# Reshaping a minibinder against Echinacea thioredoxin

The target was thioredoxin from Echinacea.

Target sequence: MASGHETFSCLRSKQDFDSILSTSGDKLVVIYFSATWCGPCRSISPEFETLSKDPEIASNVVFCKADVDEASEIAEECEVQCMPTFCFFRGESKIYQFSGGNKGRLREYIAKYK

Starting binder sequence: GPEEADRRVLRLIDVVGRRGGGEMSEEALRKLREHRREMREYVRRRDRKRIKRLMFYLYVFIRFFAPDDPEIMRELEELYREYR

Predicted starting complex, target first:
Amino acid sequence: MASGHETFSCLRSKQDFDSILSTSGDKLVVIYFSATWCGPCRSISPEFETLSKDPEIASNVVFCKADVDEASEIAEECEVQCMPTFCFFRGESKIYQFSGGNKGRLREYIAKYK
Amino acid sequence: GPEEADRRVLRLIDVVGRRGGGEMSEEALRKLREHRREMREYVRRRDRKRIKRLMFYLYVFIRFFAPDDPEIMRELEELYREYR
């Protein structure tokens, strides 16, 4: 299940992925796909963490992180083709996805869909 | 055939490691070498599910480091389709 990071869940298996989507209710689920070898990922990771700790945002958003080296099955399910990629879910439906480390876009779409 | 595709995959990984070495971090190179070893083992065991998943990972990885190399990308696309 979650890796022990209090403000976001680290997903590794298909079971982790299915569980988070089935238990999040009407909340927006944001899954951040990263890799340790991805330079742009290092730049946007602090922003992702900051957003996950913001109580105004986090009350309506479930934040998840998936390392593609550890969670390749989830990455394939979500059709991740570039790094970093952010996938947005409501229930079990993916409602949006974008790639690239654009902090403004991340904030914009969280605000839009939360 | 399968044995030819296996050799092509391993060669592709080696080419990417050489061409991307100056721009790839040591961690990225270590990951690539680790996955080369895993691919060889999965191919030996004929583990199609793990081969397909690792080919997907390599697709993402190689596109990240060599997106503008048409020879690498052509080979990657062809191999990915072969292992699907």
């Amino acid at each position: 299940m979650a890796s022990g990071h209090e403000t976001f869940s680290c997903l590794r298996s298909k079971q982790d992925f299915d569980s988070i989507l089935s238990t999040s209710g009407d909340k927006l689920v944001v899954i951040y796909f990263s890799a340790t070898w991805c330079g742009p990922c290092r730049s946007i990771s602090p922003e992702f963490e900051t957003l996950s700790k913001d109580p105004e945002i986090a009350s309506n958003v479930v934040f998840c992180k998936a390392d593609v080296d550890e969670a390749s099955e989830i990455a394939e399910e979500c059709e991740v083709q570039c790094m970093p990629t952010f996938c947005f879910f409501r229930g079990e439906s993916k409602i949006y996805q974008f790639s690239g480390g654009n902090k403004g876009r991340l904030r914009e779409y969280i605000a839009k869909y939360k | 055939g399968p044995e030819e595709a296996d050799r092509r995959v391993l060669r592709l990984i080696d080419v990417v490691g050489r061409r991307g070495g100056g721009e790839m971090s040591e961690e990225a190179l270590r990951k690539l070498r680790e996955h080369r070893r895993e691919m060889r083992e999965y191919v030996r065991r004929r583990d199609r599910k793990r081969i397909k998943r690792l080919m997907f990972y390599l697709y993402v990885f190689i596109r990240f480091f060599a997106p503008d190399d048409p020879e690498i990308m052509r080979e990657l696309e062809e191999l990915y389709r072969e292992y699907r």

Every structure and outcome described here was computed, and none was measured.

## Helix 3 and the surface around the target's Trp37

The first candidate made three changes on the binder's helix 3: R53Y, V60F and F61L. Arg53 had formed a salt bridge with the target's Glu73, Val60 had rested on its Gln81 and Met83, and Phe61 on its Trp37. The result was a large predicted loss of affinity, with no reliable binding pose. Losing a charge pair and crowding the valine's site were both plausible causes. The starting design remained the parent, the best design so far.

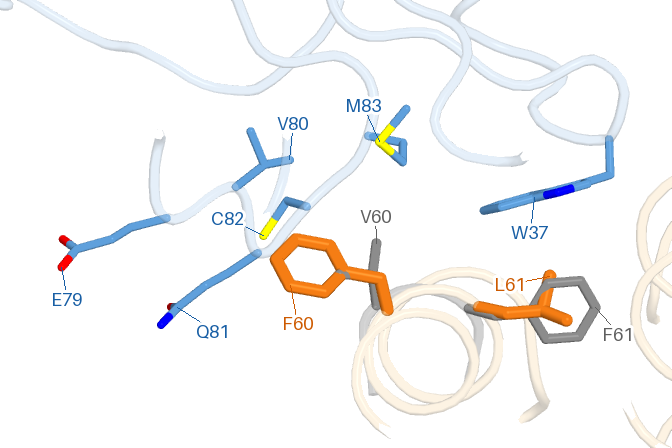
V60F and F61L laid onto the parent's pose, with old side chains gray, new ones orange, and target residues including Trp37, Gln81 and Met83 blue. These views use one predicted model apiece and draw its polar contacts as dashes; the text follows the consensus of the predictions, so the two can differ.

Next came K52Y with F64I. The binder's Lys52 had no steady partner, whereas its Phe64 lay against the target's Trp37, Cys38, Pro40 and Met83. The pair was expected to reduce affinity sharply. No convincing complex emerged, so it was only an inference that isoleucine covered this patch less well than a flat ring.

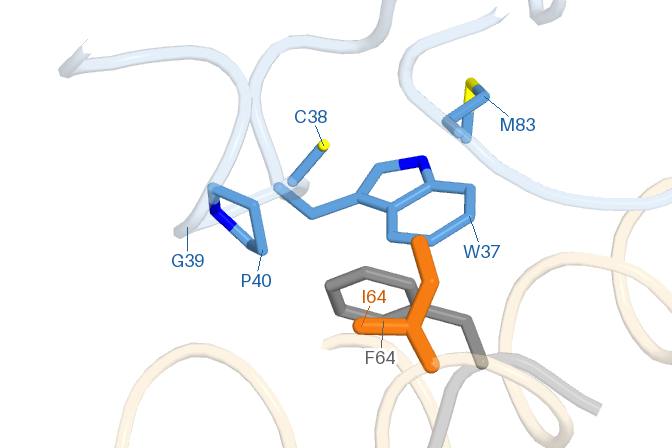
F64I beside the target's Trp37, Cys38, Pro40 and Met83.

V60Q and F64Y altered the two binder residues that shared the target's Met83. The predicted loss was large, and the binder could not be placed with confidence. Both changes brought polar groups to a mostly nonpolar surface, where shedding their water may have been costly.

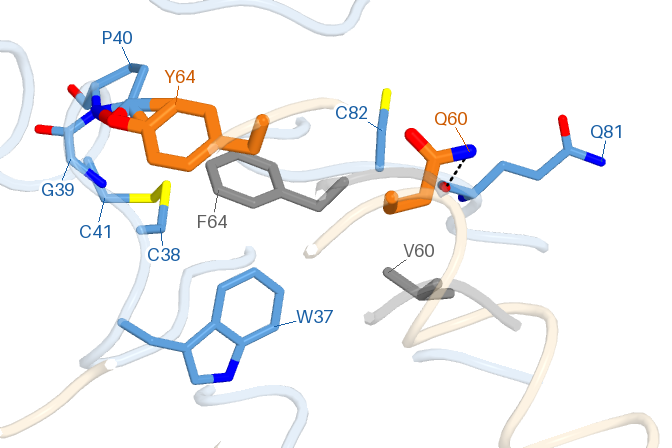
F64Y and V60Q near the target's Trp37, Pro40 and Gln81.

Another candidate combined F56M, F61I and F64Y. The binder's Phe56 had covered the target's Ala75, Glu76 and Val80, while the other two rings met its Trp37. Predicted affinity fell steeply, and the pose was uncertain. With so much aromatic packing altered at once, no single change could be blamed.

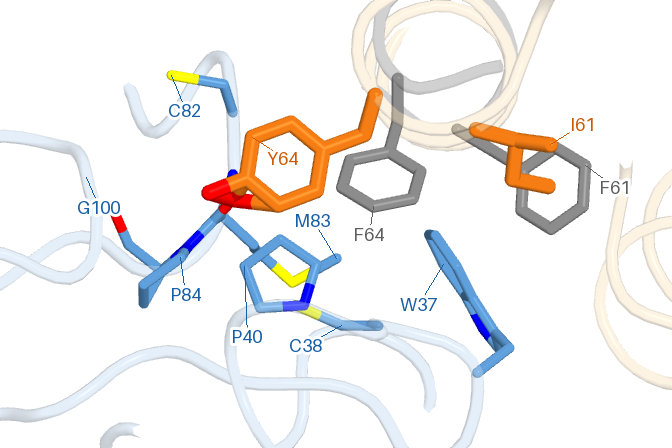
F64Y and F61I with the target's Trp37, Pro40 and Met83.

## Helices 2 and 3 opposite the target's Asp69

K31E replaced a helix 2 lysine that lay against the target's Asp69, while F56T and F61S removed the rings over its Ala75 region and Trp37. Together they were expected to reduce affinity greatly. There was no dependable pose to inspect, but small polar residues probably left gaps, and glutamate may have repelled the aspartate.

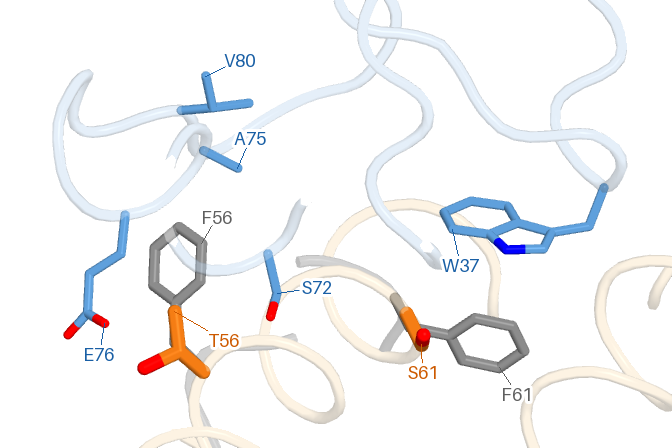
F56T and F61S laid onto the parent's pose, near the target's Trp37, Ala75, Glu76 and Val80.

H35Y and K52M changed a helix 2 histidine that hydrogen-bonded to the target's Asp69 and the unpartnered lysine on helix 3. A large predicted loss followed, again without a trustworthy complex. Tyrosine may have been too long to preserve the hydrogen bond, and the binder also gave up a positive charge near an acidic surface.

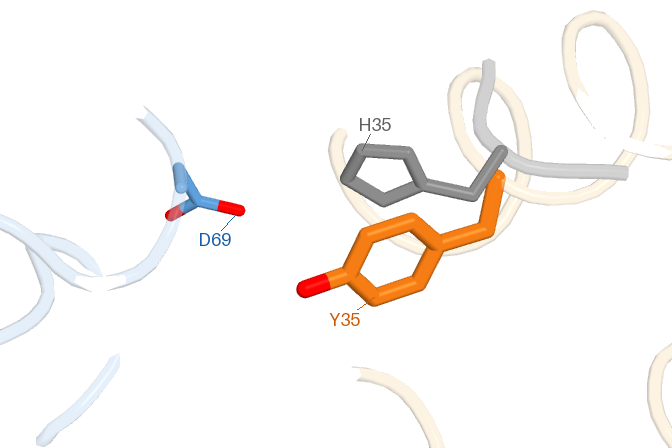
H35Y laid onto the parent's pose, opposite the target's Asp69.

K52R, Y57L and F61M came together on helix 3. Lys52 had lacked a steady contact, and Phe61 had touched the target's Trp37. Tyr57 had lain against the target's Trp37, Val68 and Asp69, hydrogen-bonding to the tryptophan and the aspartate. This candidate was expected to enhance affinity greatly, and it became the parent.

The binder's Arg52 now formed a salt bridge with the target's Glu76, Leu57 rested on the target's Asp69 and Ser72, and Met61 kept the tryptophan contact. The tyrosine's hydrogen bonds were evidently dispensable in this combination. The new charge pair may have helped, as may an easier fit of leucine and flexible methionine, but their contributions could not be separated.

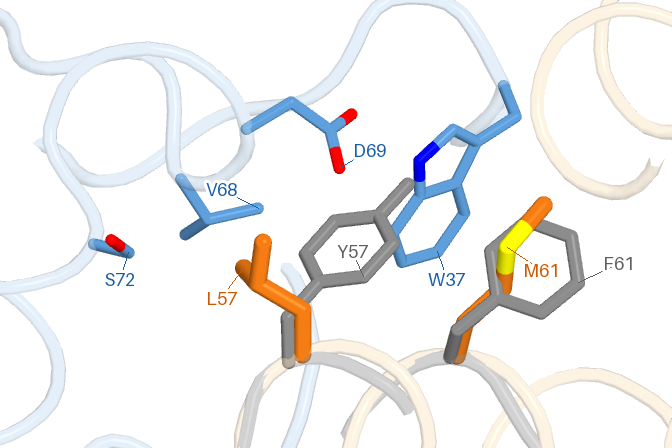
Y57L and F61M against the target's Trp37, Val68, Asp69 and Ser72.

## The target's acidic helix and Trp37 loop

In the new parent, the binder's Arg53 lay along the target's Ser72 and Glu73 and paired with its Glu76. R53I replaced it, and M61Q replaced the methionine on the target's Trp37. The outcome was a large predicted loss.

Both new side chains kept their packing partners. The binder's Glu27 and Ala28 even reached the tryptophan, and its Lys49 paired with the target's Glu73. These additions apparently could not offset losing the arginine's salt bridge, placing an amide against the indole ring, or both.

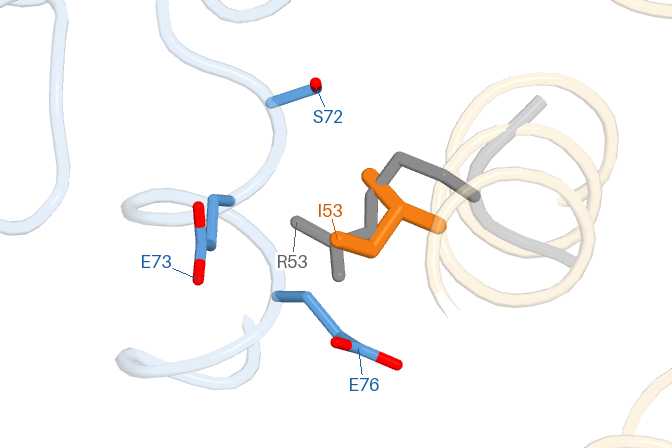
R53I beside the target's Ser72, Glu73 and Glu76.

R53F removed the same arginine, this time with F64Y at the ring spanning the target's Trp37 loop and Met83. This was expected to reduce affinity substantially. Phe53 touched the target's Glu73 and Glu76 without complementing their charge. Tyr64 hydrogen-bonded to the backbone of the target's Gly39 but no longer covered its Met83. The new bond, even with contacts added elsewhere, seemed a poor exchange.

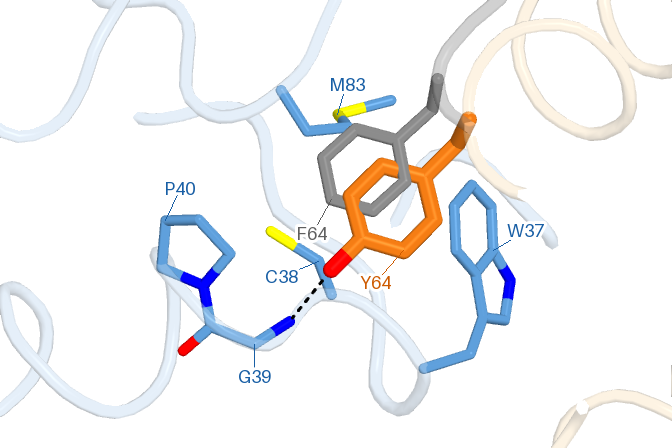
F64Y with the target's Trp37, Gly39, Pro40 and Met83.

R53L and F56L put leucines in place of the arginine paired with the target's Glu76 and the ring over its Ala75, Glu76 and Val80. Predicted affinity dropped far below the parent's. Leu53 stayed in contact but could form no salt bridge, Leu56 fell short of the target's Val80, and the binder's Phe64 lost the target's Met83. New contacts appeared elsewhere, but charge and reach probably mattered more.

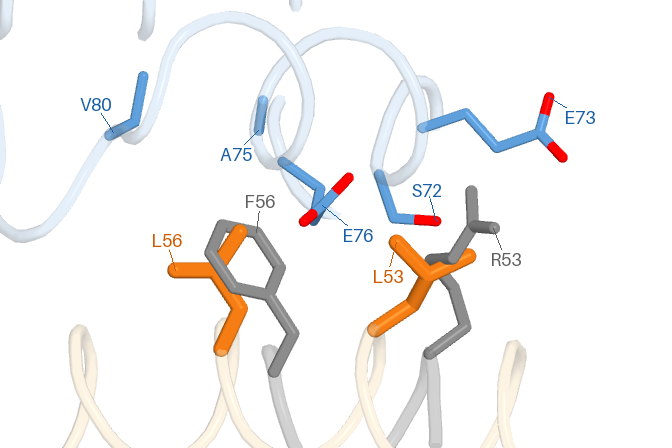
F56L and R53L facing the target's Ser72, Glu73, Ala75, Glu76 and Val80.

The next candidate carried R52Y, M61I and R63S. In the parent, Arg52 had paired with the target's Glu76, Met61 had met its Trp37, and Arg63 had only grazed its Gln81 and Cys82. The predicted loss was large. Tyr52 lay against the glutamate and hydrogen-bonded to it, Ile61 still met the tryptophan, and Ser63 just brushed the glutamine. A neutral hydrogen bond may have been a weak substitute for the salt bridge, and branched isoleucine may have fitted less well than methionine.

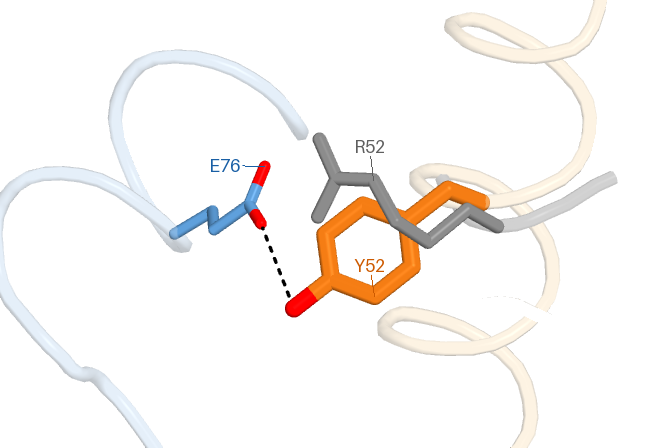
R52Y next to the target's Glu76.

A28E changed a helix 2 alanine at the fringe of the target's Trp37. It came with R52K, at a partner of the target's Glu76, and F64Y, over its Cys38 and Pro40. The set was expected to reduce affinity severely and gave no reliable pose. Lysine had made no steady contact at position 52 in the starting design, so charge alone may have been insufficient there, though either other change could have been responsible.

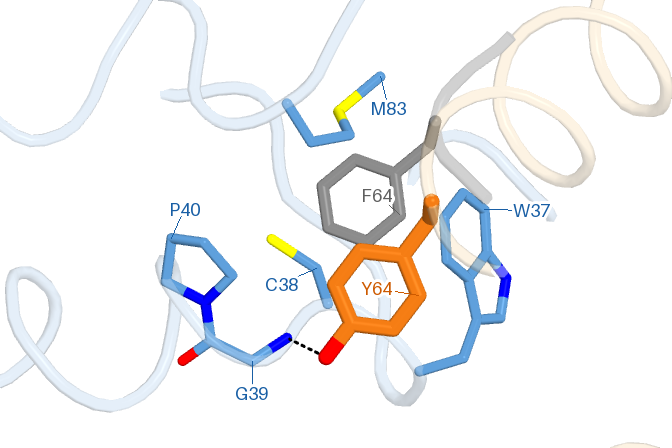
F64Y near the target's Trp37, Cys38, Gly39, Pro40 and Met83.

K31R and M61W enlarged two binder residues touching the target's Trp37, with the lysine also lying against its Asp69. This brought a large predicted loss. Arg31 gained a salt bridge to the aspartate, Trp61 kept the tryptophan contact, and further contacts formed elsewhere, yet the binder's Phe64 came away from the target's Met83. The contacts did not clearly explain the size of the loss, although the bulky indole may have disturbed neighbouring packing.

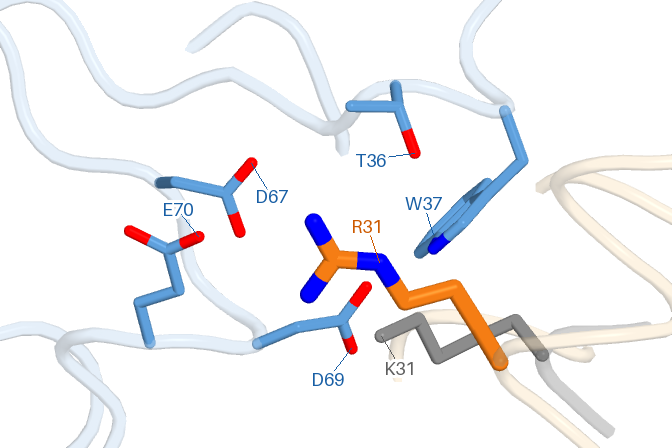
K31R among the target's Thr36, Trp37, Asp67, Asp69 and Glu70.

## The target's edge from Ala75 to Gln81

V43S changed a helix 2 residue with no lasting target contact, and F56Y added a hydroxyl to the ring on the target's Ala75, Glu76 and Val80. The result was a predicted gain, and both changes passed into the parent.

Tyr56 preserved the ring's packing and hydrogen-bonded to the backbone of the target's Ala75 and Val80, while the binder's Leu57 picked up the target's Val68. Satisfying backbone groups without giving up packing was the likelier explanation, although an indirect effect of Ser43 could not be excluded.

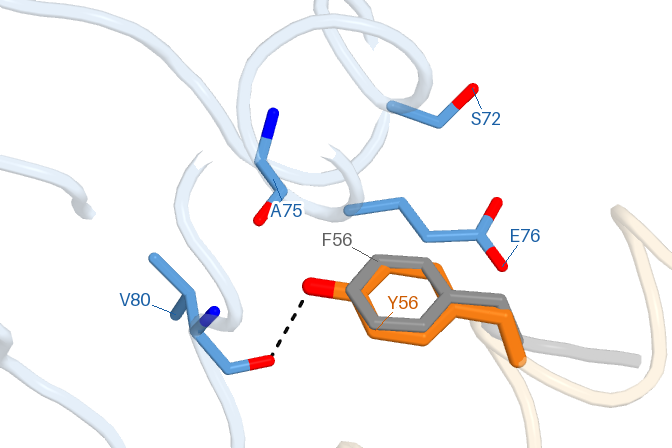
F56Y against the target's Ser72, Ala75, Glu76 and Val80.

Y56L replaced that backbone-bonded tyrosine, alongside Y80F and E82M on the binder's helix 4, where neither old residue steadily touched the target. This candidate was expected to reduce affinity. Leu56 kept the target's Ala75 and Glu76 but lost its Val80 and the hydrogen bonds, and the binder's Lys31 left the target's Trp37. Phe80 only skimmed the target's Gln81, and Met82 found no partner. As before, leucine seemed too short for position 56.

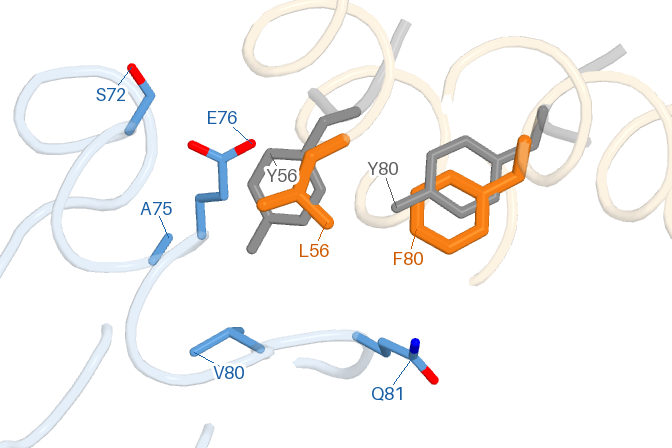
Y56L and Y80F near the target's Ala75, Glu76, Val80 and Gln81.

R53L and Y59I removed an arginine bridging to the target's Glu76 and a helix 3 tyrosine resting on its Gln81. The predicted loss was large, and the binder had no well-defined placement. This fitted the other replacements of Arg53, though the missing ring at position 59 may also have mattered.

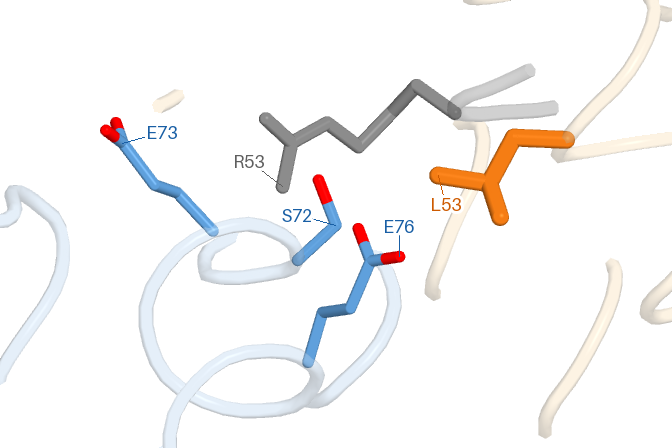
R53L laid onto the parent's pose, beside the target's Ser72, Glu73 and Glu76.

Y56F took away the hydroxyl bonded to the backbone of the target's Ala75 and Val80, and M61H replaced the methionine on its Trp37. Affinity was expected to fall sharply. Both new rings kept their packing partners, but the backbone hydrogen bonds vanished and the binder's Leu57 lost the target's Val68. That was consistent with a useful hydroxyl, and histidine may also have been too polar or rigid for position 61.

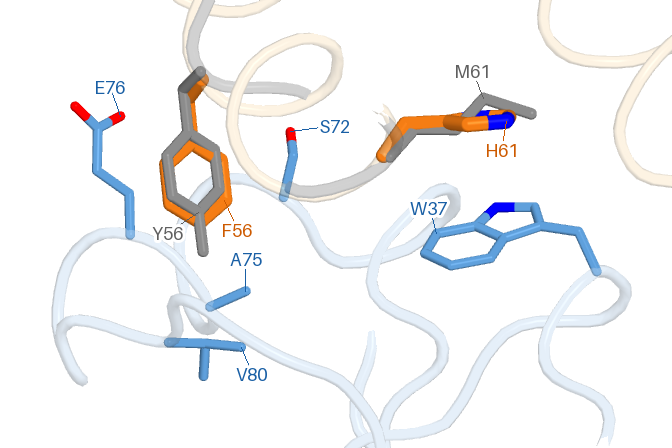
Y56F and M61H with the target's Trp37, Ala75, Glu76 and Val80.

## The interface as a whole

The best design carried K52R, Y57L and F61M together with V43S and F56Y. It had a confidently modelled interface and a large predicted gain over the start.

Final binder sequence: GPEEADRRVLRLIDVVGRRGGGEMSEEALRKLREHRREMREYSRRRDRKRIRRLMYLLYVMIRFFAPDDPEIMRELEELYREYR

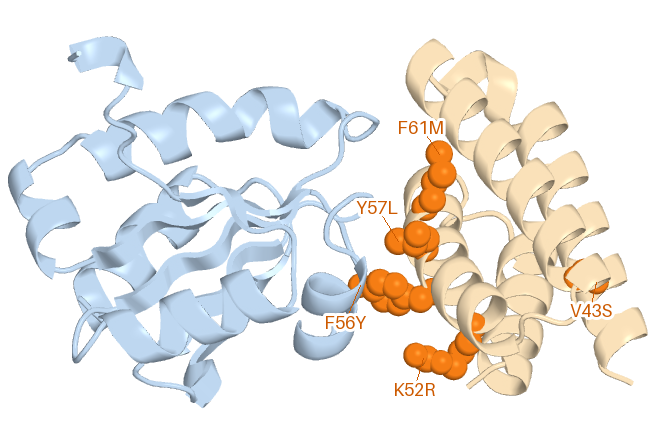
The final complex, with the target pale blue, the binder pale orange, and side chains that differ from the start as orange spheres.

The predictions favored a nonpolar cover for the target's Trp37 and its neighbours, supplied by the binder's Val60, Met61, Phe64 and Phe65, with Leu57 nearby on the target's Val68 and Ser72. Every candidate that replaced Phe64 with tyrosine or isoleucine lost ground, as did every one that exchanged Met61 for a polar, branched or bulkier residue.

At the target's acidic helix, they favored arginine at binder positions 52 and 53. Both paired with the target's Glu76 in the final model, as did the binder's Arg84. Position 56 did best with tyrosine, whose ring reached the target's Val80 and whose hydroxyl could engage the backbone. Around the rim, the binder's Glu27, Lys31 and Tyr59 met the target's Thr36, its Trp37 and Asp69, and its Gln81, respectively.

Because every candidate combined changes, these preferences remained inferences. Taken together, the predictions favored keeping the arginines, the tyrosine at 56 and the nonpolar cover intact, and they argued against trading any of these for extra contacts elsewhere.